# Designing a minibinder for a Dyadobacter DUF2383 protein

The target is a DUF2383 domain-containing protein from Dyadobacter.

Target sequence: MSESSRDIVKCTARVWRLIKKQEELFRSVMGLEISAALRKTCSNGFMISLLYKKEMGALYESVKCNLNDGDLASITRSKNDDSMDADNLAGLLSDLIRGEQQLISAYELLLSHIDEDSEAALACHAHISQLASLSHTLAAELTEFSDDTQDAYTSVA

Starting binder: MSDDELDVEELLEGFKDYLEFLKEDSGGSDAEVKKEARKQLDSIVKQLKRISSVRDDIIKRLREQLK

The predicted pose of the binder on its target:
């Protein structure tokens, strides 16, 4: 029980941290010089991140109630480096797409540790479904945006 | 990890921004924009109801922005 419970808490905490990272990325990107389509999609992603962060934060509080302080300390001591890797538009957009895939993978790992019939599993499935749709839309819109700006700049030769 | 409260003001600002960007992106009729916006609002409300103890006043404030 304690090993499985530790895994559930650890996976939930990682999902929460990745959602927070995506919240910051969406907030940063939607204020930049990008297409209206991308701004709309990033504002949607920002709102999704806020809602999922609260929902997964509540799940974390629920699952950690069964752990002692020693177990919690070991989970919270995990090193993390949450600084954004890039400071330009292309890098931020790349980080955004990669972050969506990392988040989906983190949800899938969490799902592998919880009861398939639980409300938590239902939430994970709903979140994964919405995140996959968001990621697909982002990828298409980023490709269109990048092709348009790249063509404008590279046609000088 | 200690503070996971929903930032209601950021959610409200996010929806306001979403509506602005939706209008810019669509170029369509006001009716089409409102239809799509209502669909997004219904999704947000469903998600808010999954979060225990969300107050009805948050949902009411979001609906006021759609006018």

Every structure and every effect on binding described here is computed, not measured.

## Design 1

What happens when the starting binder, our current lead, takes D4Y, L11F, L22Q and R50F?

Prediction: Computed binding goes down sharply. The loop's new tyrosine packs against target W16, G57, Y60 and E61, F11 adds target L50, and Q22 hydrogen-bonds to target K40. However, uncharged F50 forfeits the salt bridge to target E55, and binder I44 leaves target M47. These losses may outweigh the gains.

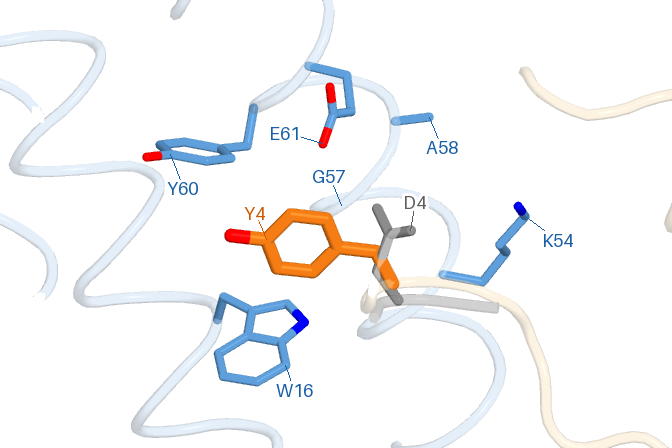
D4Y beside target W16, G57, Y60 and E61, with the old side chain gray, the new orange and the target blue. Throughout, dashed lines are the polar contacts of just the one model drawn; the text follows the consensus of the predictions, so the two can differ.

## Design 2

How do D4E, L6R, Y18D and R50K fare?

Prediction: They are strongly disfavored by the calculation, which finds no reliable pose. Binder L6 lay against target L50 and K54, and Y18 against target K40, N44 and M47. Putting charges into these packing positions is a plausible cause.

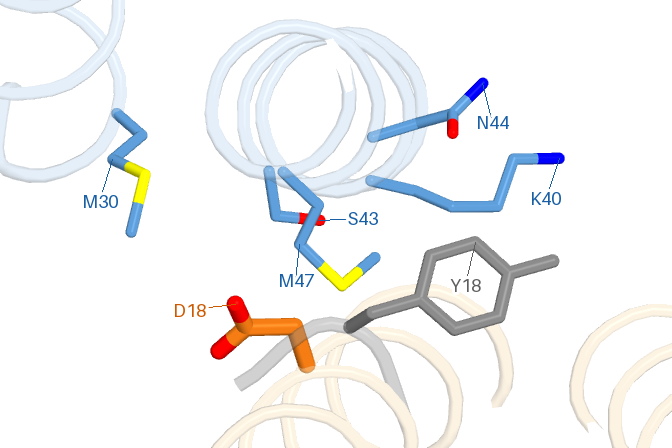
Y18D, overlaid on the earlier pose, near target K40, N44 and M47.

## Design 3

What about D4E, E10Q, D17Y and F21L?

Prediction: The modelled interface deteriorates badly, leaving the binder's placement uncertain. Glutamine removes the charge that put binder E10 at odds with target E23, but also precludes its salt bridge to target R27. Leucine removes the ring resting on target R39, K40 and S43. Neither can be singled out.

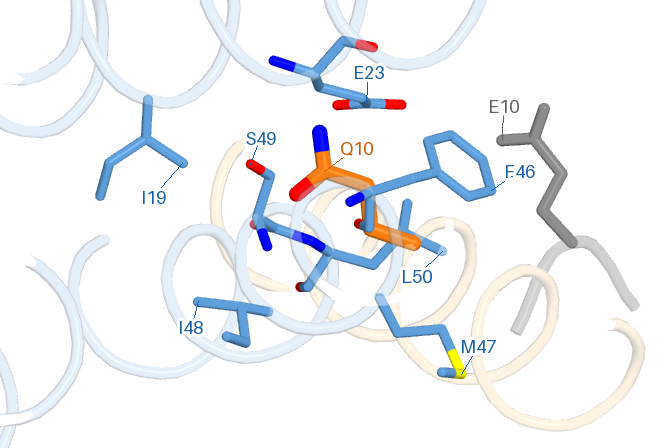
E10Q, overlaid on the earlier pose, near target E23 and F46.

## Design 4

Can the first helix take F15L, Y18S, F21Y and E24S?

Prediction: Computed binding falls steeply, with no trustworthy pose. Binder F15 and Y18 both covered target M47, so losing both rings probably leaves that hydrophobic side chain poorly buried.

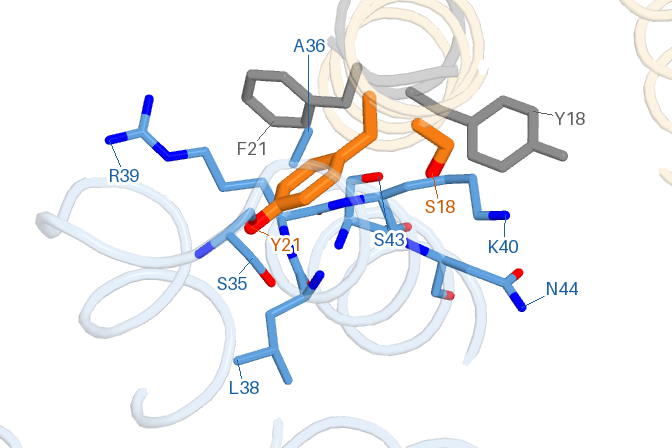
F21Y and Y18S, overlaid on the earlier pose, near target R39, K40, S43 and N44.

## Design 5

What follows from E5D, F15Y, F21H and Q40E?

Prediction: The set is predicted to impair binding. Binder Y15 still meets target M47, but the smaller H21 ring loses target S43, and binder E40 lacks glutamine's hydrogen bond to target N44. Either loss could contribute.

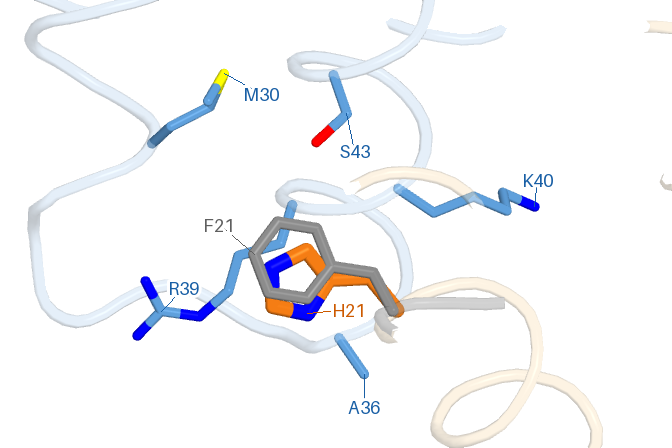
F21H beside target R39, K40 and S43.

## Design 6

Where do D4Y, E10A and Y18F take us?

Prediction: Computed binding goes up, and this becomes the current lead, with all three swaps carried forward. Where aspartate only grazed the target, binder Y4 packs against target W16, G57, Y60 and E61 and makes a backbone hydrogen bond to K54. Binder A10 gives up the salt bridge to target R27, but escapes repulsion from E23 and nestles against F46 and L50. Binder F18 keeps tyrosine's contacts.

Better nonpolar packing is a likely explanation, although design 1 shows that D4Y guarantees nothing.

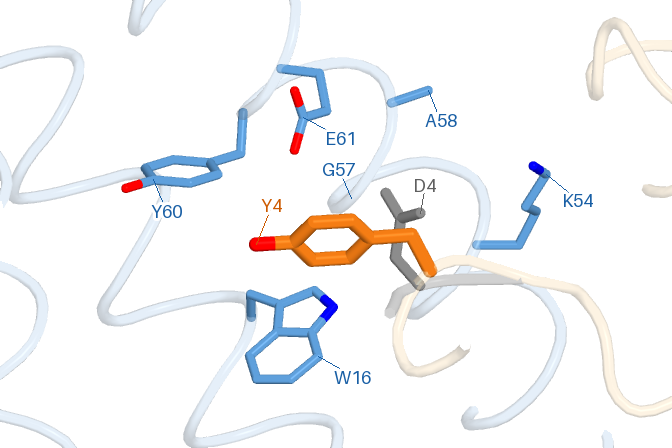
D4Y beside target W16, K54, G57, Y60 and E61.

## Design 7

How does the current lead respond to E5H, L6Q and F21Y?

Prediction: The modelled interface deteriorates. Binder Y21 adds target M30, but Q6 loses leucine's hold on target K54. Although binder D7 now pairs with that lysine, Y4 loses its hydrogen bond and its packing on target W16 and G57. The loop appears to have slipped.

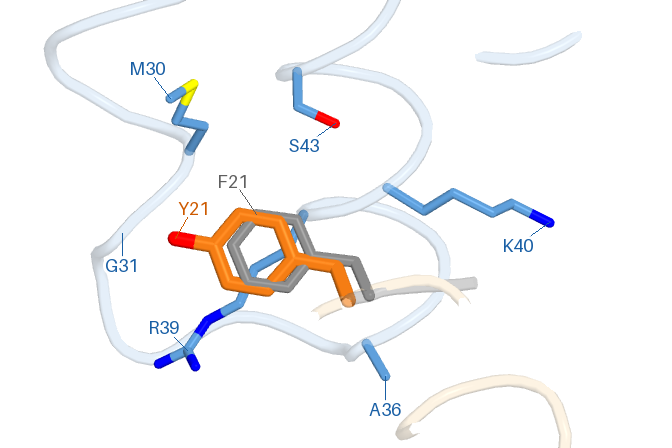
F21Y beside target M30, R39, K40 and S43.

## Design 8

What do F15K, Q47N and I51V do?

Prediction: The calculation strongly disfavors them and cannot place the binder confidently. Lysine puts a charge where binder F15 met target M47. The other swaps shorten two second-helix side chains that touched target L51, probably thinning the hydrophobic contact further.

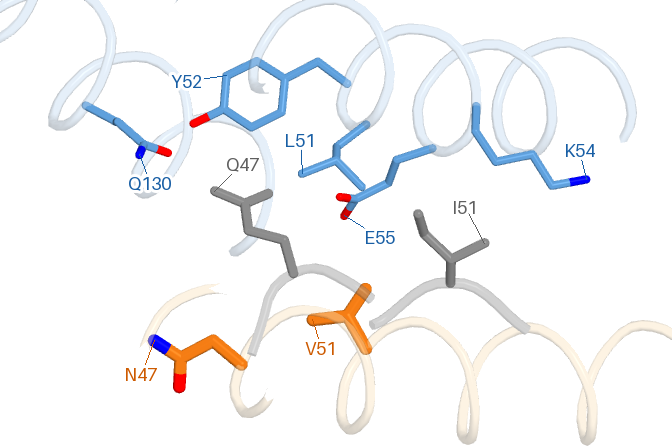
Q47N and I51V, overlaid on the earlier pose, near target L51, K54 and Q130.

## Design 9

Suppose we try F18L, F21L, I44M and Q47K?

Prediction: Computed binding drops heavily. Binder M44 and K47 preserve their predecessors' contacts, but L18 loses target N44 and L21 loses target S43. Binder D25 also leaves target A36 and A37, and Q40 loses its hydrogen bond. Two leucines may fill this stretch less well than two rings.

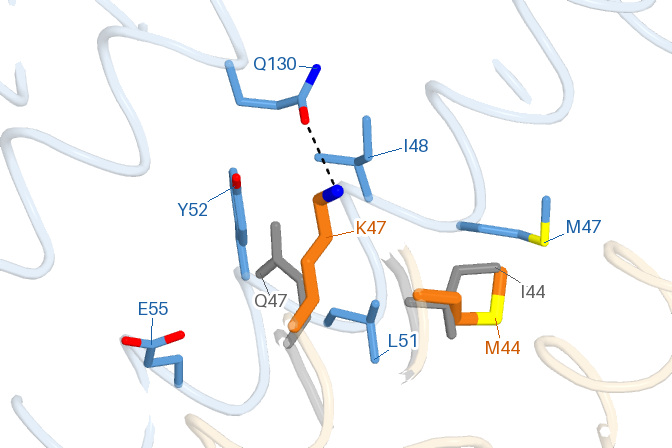
Q47K and I44M beside target M47, L51 and Q130.

## Design 10

What comes of D7I, Q40Y and R50Y?

Prediction: They are predicted to impair binding severely, and no dependable pose emerges. Tyrosine cannot reproduce binder R50's salt bridge to target E55, which is one possible cause.

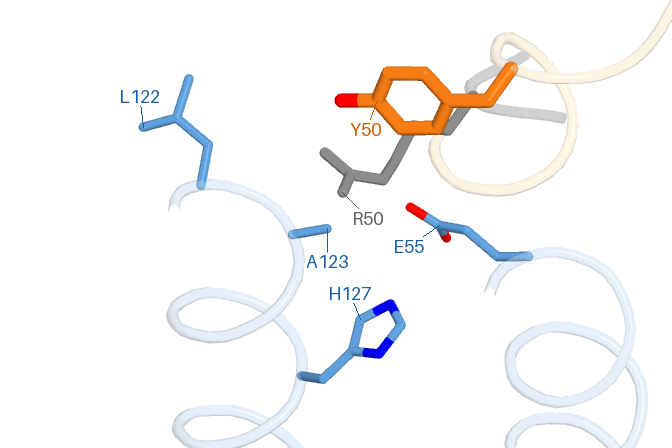
R50Y, overlaid on the earlier pose, near target E55 and A123.

## Design 11

How about L11A, E24R, Q40E and I44A?

Prediction: The modelled interface deteriorates greatly, with the pose unresolved. The alanines strip carbon from around target M47, while binder R24 puts a positive charge where glutamate paired with target R39. Both changes look chemically costly.

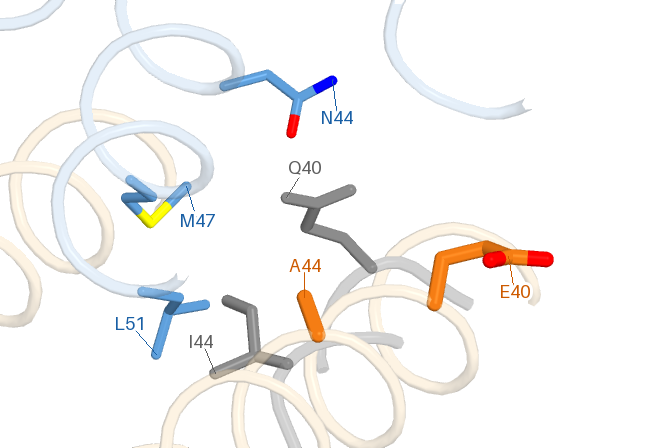
Q40E and I44A, overlaid on the earlier pose, near target N44, M47 and L51.

## Design 12

What is the effect of A10E, L11F and I44Q?

Prediction: Computed binding goes far down. Binder E10 again approaches the like-charged target E23 and loses alanine's packing. Binder F11 and Q44 both touch target L51 but abandon M47, and Y4 loses its backbone hydrogen bond. Repulsion and poorer burial may combine here.

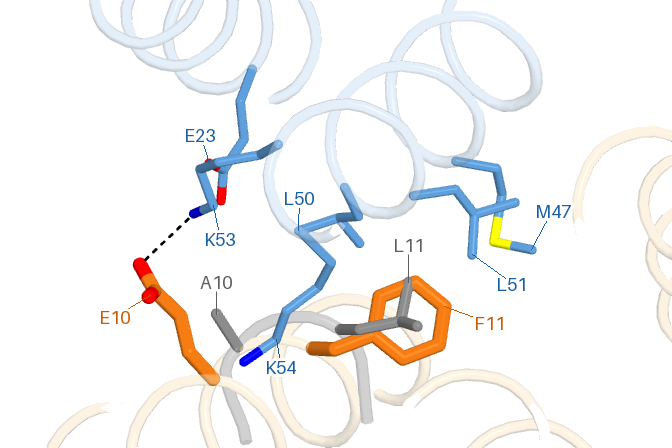
L11F and A10E near target E23, M47, L50 and L51, with the old binder overlaid on the new pose.

## Design 13

Do D3L, F18L and L22F suit this surface?

Prediction: They are heavily disfavored by the calculation, which settles on no clear pose. Binder position 18 loses its ring over target K40, N44 and M47, while position 22 gains bulk beside K40. Moving the ring one helical turn seems a poor trade.

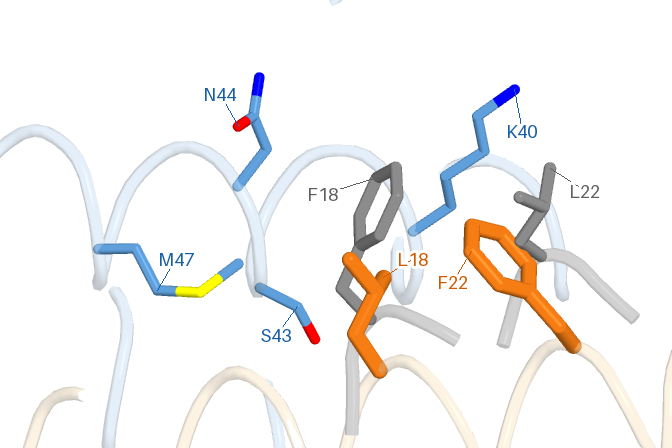
F18L and L22F near target K40, N44 and M47.

## Design 14

What should we expect from F21A, D25V and Q40Y?

Prediction: Computed binding stays about level, and the current lead stands. Binder A21 loses target S43, and V25 loses the salt bridge to target K40. Binder Y40, however, keeps the hydrogen bond to target N44 and adds packing on N44 and M47, perhaps compensating. A ring at 21 is apparently not indispensable.

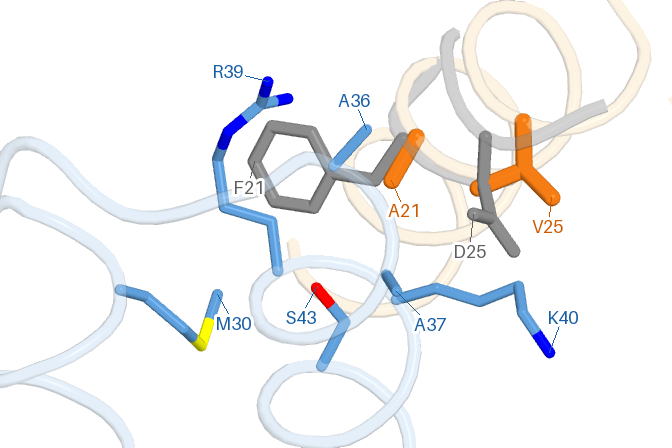
F21A and D25V beside target A36, R39, K40 and S43.

## Design 15

And E13Q, F21V and Q40S?

Prediction: A large loss of binding is predicted. Binder position 13 makes no lasting contact either way. Binder V21 loses target S43, and S40 hardly reaches target N44, while target K40 trades its salt bridge from binder D25 to E36. Unlike in design 14, position 40 offers nothing to offset the missing ring, which may explain the difference.

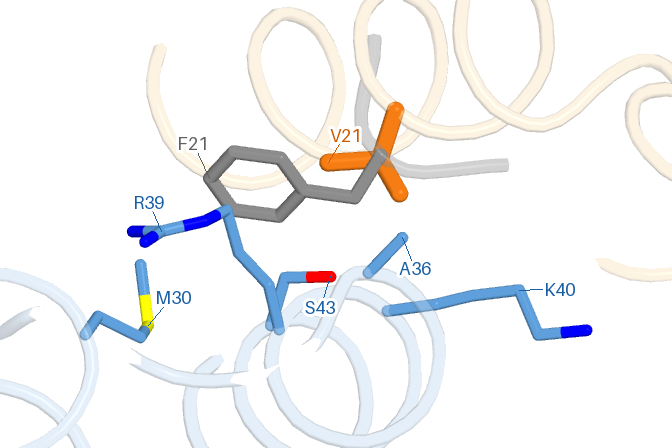
F21V beside target R39, K40 and S43.

## Design 16

What results from F15W, L22N, E24P and R50M?

Prediction: The modelled interface deteriorates sharply. Binder W15 and N22 keep their partners, but M50 cannot form the salt bridge to target E55. Binder P24 gives up the one to target R39, which binder D17 takes over. Proline may also distort the helix, as neighboring D25 leaves target A36 and A37.

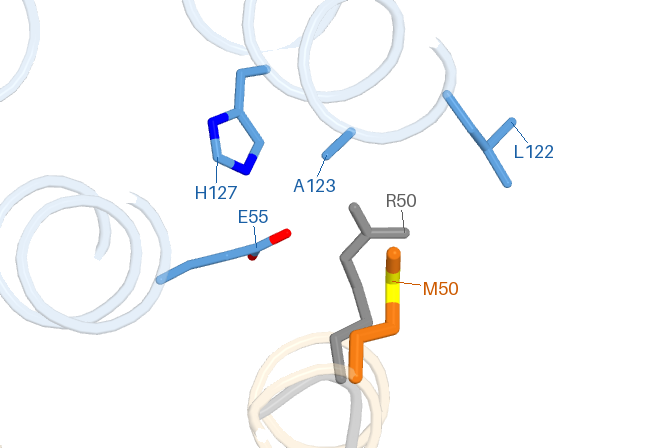
R50M beside target E55 and A123.

## Design 17

Where do D3Q, L11F, Q47S and R50E leave the binder?

Prediction: Computed binding goes down. Binder Q3 gains packing on target W16, but S47 loses the hydrogen bond to target Q130, and E50, now matching target E55 in charge, disengages. Binder F11 adds target L50 while I44 leaves target M47, as in design 1, suggesting that the ring crowds its neighbors.

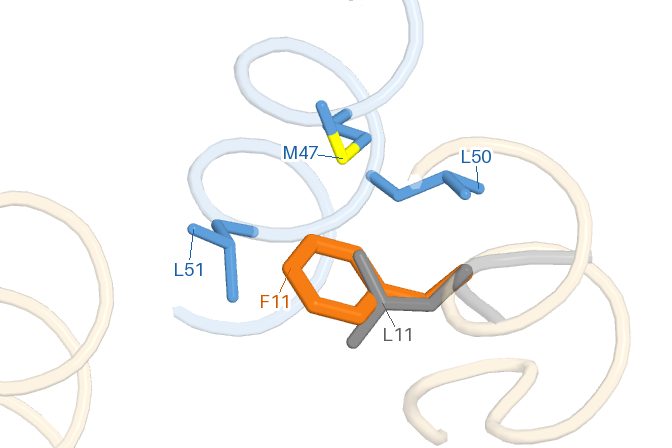
L11F beside target M47, L50 and L51.

## Design 18

What if we make E5L, L6A and Q47S?

Prediction: The calculation disfavors this set. Binder S47 hydrogen-bonds to target E55 in place of Q130. Binder A6 loses target K54, and Y4 sheds the same contacts as in design 7. Both designs change positions 5 and 6, but leucine was the closer contact, so it probably helps seat the loop.

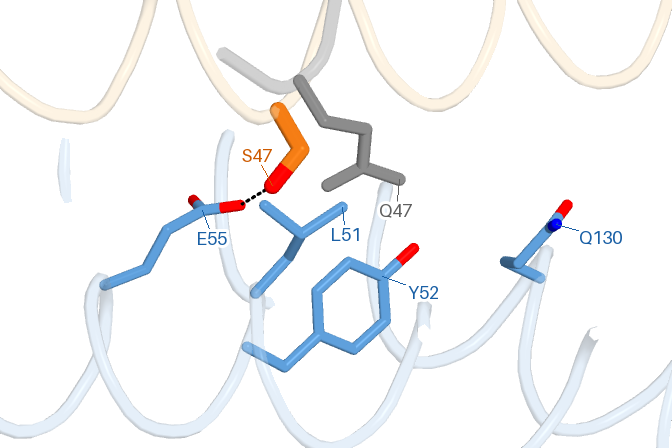
Q47S beside target L51, E55 and Q130.

## Design 19

How do D17L, F21Y, L22A and Q40V perform?

Prediction: They are predicted to improve binding, and all four enter the current lead. Binder Y21 keeps the ring's packing and hydrogen-bonds to the backbone of target M30, which phenylalanine cannot do. Binder L17 only brushes the target, A22 still touches target K40, and V40 replaces a hydrogen bond to target N44 with packing.

Elsewhere, binder E36 forms a salt bridge with target K40, perhaps using room freed by alanine, and binder S43 hydrogen-bonds to target Q130. No single swap can claim the gain.

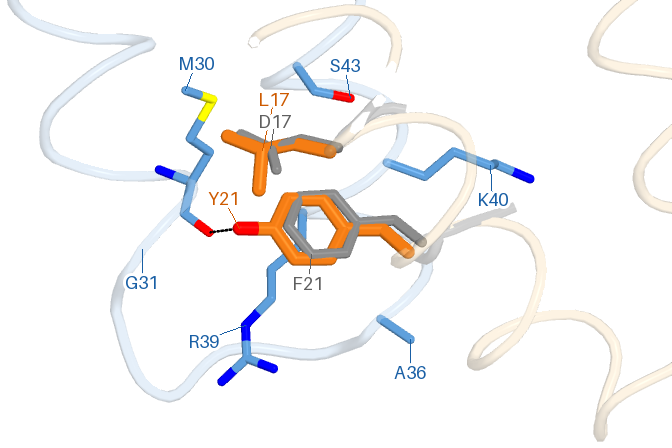
F21Y and D17L beside target M30, R39, K40 and S43.

## What this target wants

Design 19 is the best overall, carrying D4Y, E10A, D17L, Y18F, F21Y, L22A and Q40V.

Final binder: MSDYELDVEALLEGFKLFLEYAKEDSGGSDAEVKKEARKVLDSIVKQLKRISSVRDDIIKRLREQLK

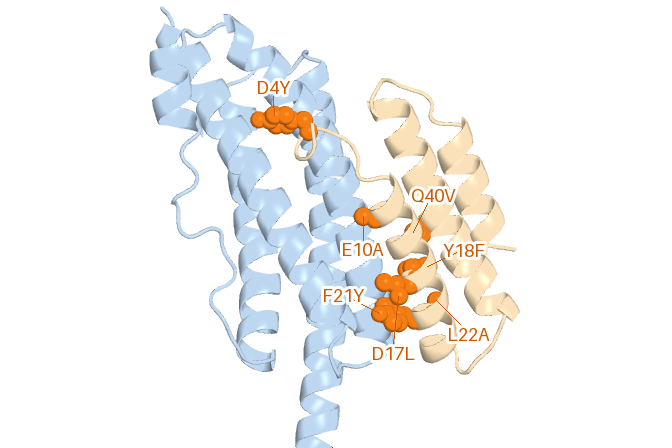
The final complex, with the target pale blue, the binder pale orange and the changed side chains as orange spheres.

The predictions favor a hydrophobic center, with binder L11, F15, F18, I44, L48 and I51 covering the target surface around M47, L51 and K54. In the loop, they favor aromatic Y4 against target W16, supported by L6, followed by a small, uncharged residue at 10 beside target F46 and L50. At binder 21, tyrosine offers both packing and a hydrogen bond, and small nonpolar residues fit at 22 and 40.

Around the edge, they favor complementary polar partners: binder E24 for target R39, D25 and E36 for target K40, Q47 for target Q130, and R50 for target E55.

The calculation disfavors designs that put charge into the hydrophobic center, remove the ring at 18, replace L6, L11 or R50, or restore glutamate at 10. Because the swaps always come in groups, each of these preferences remains an inference.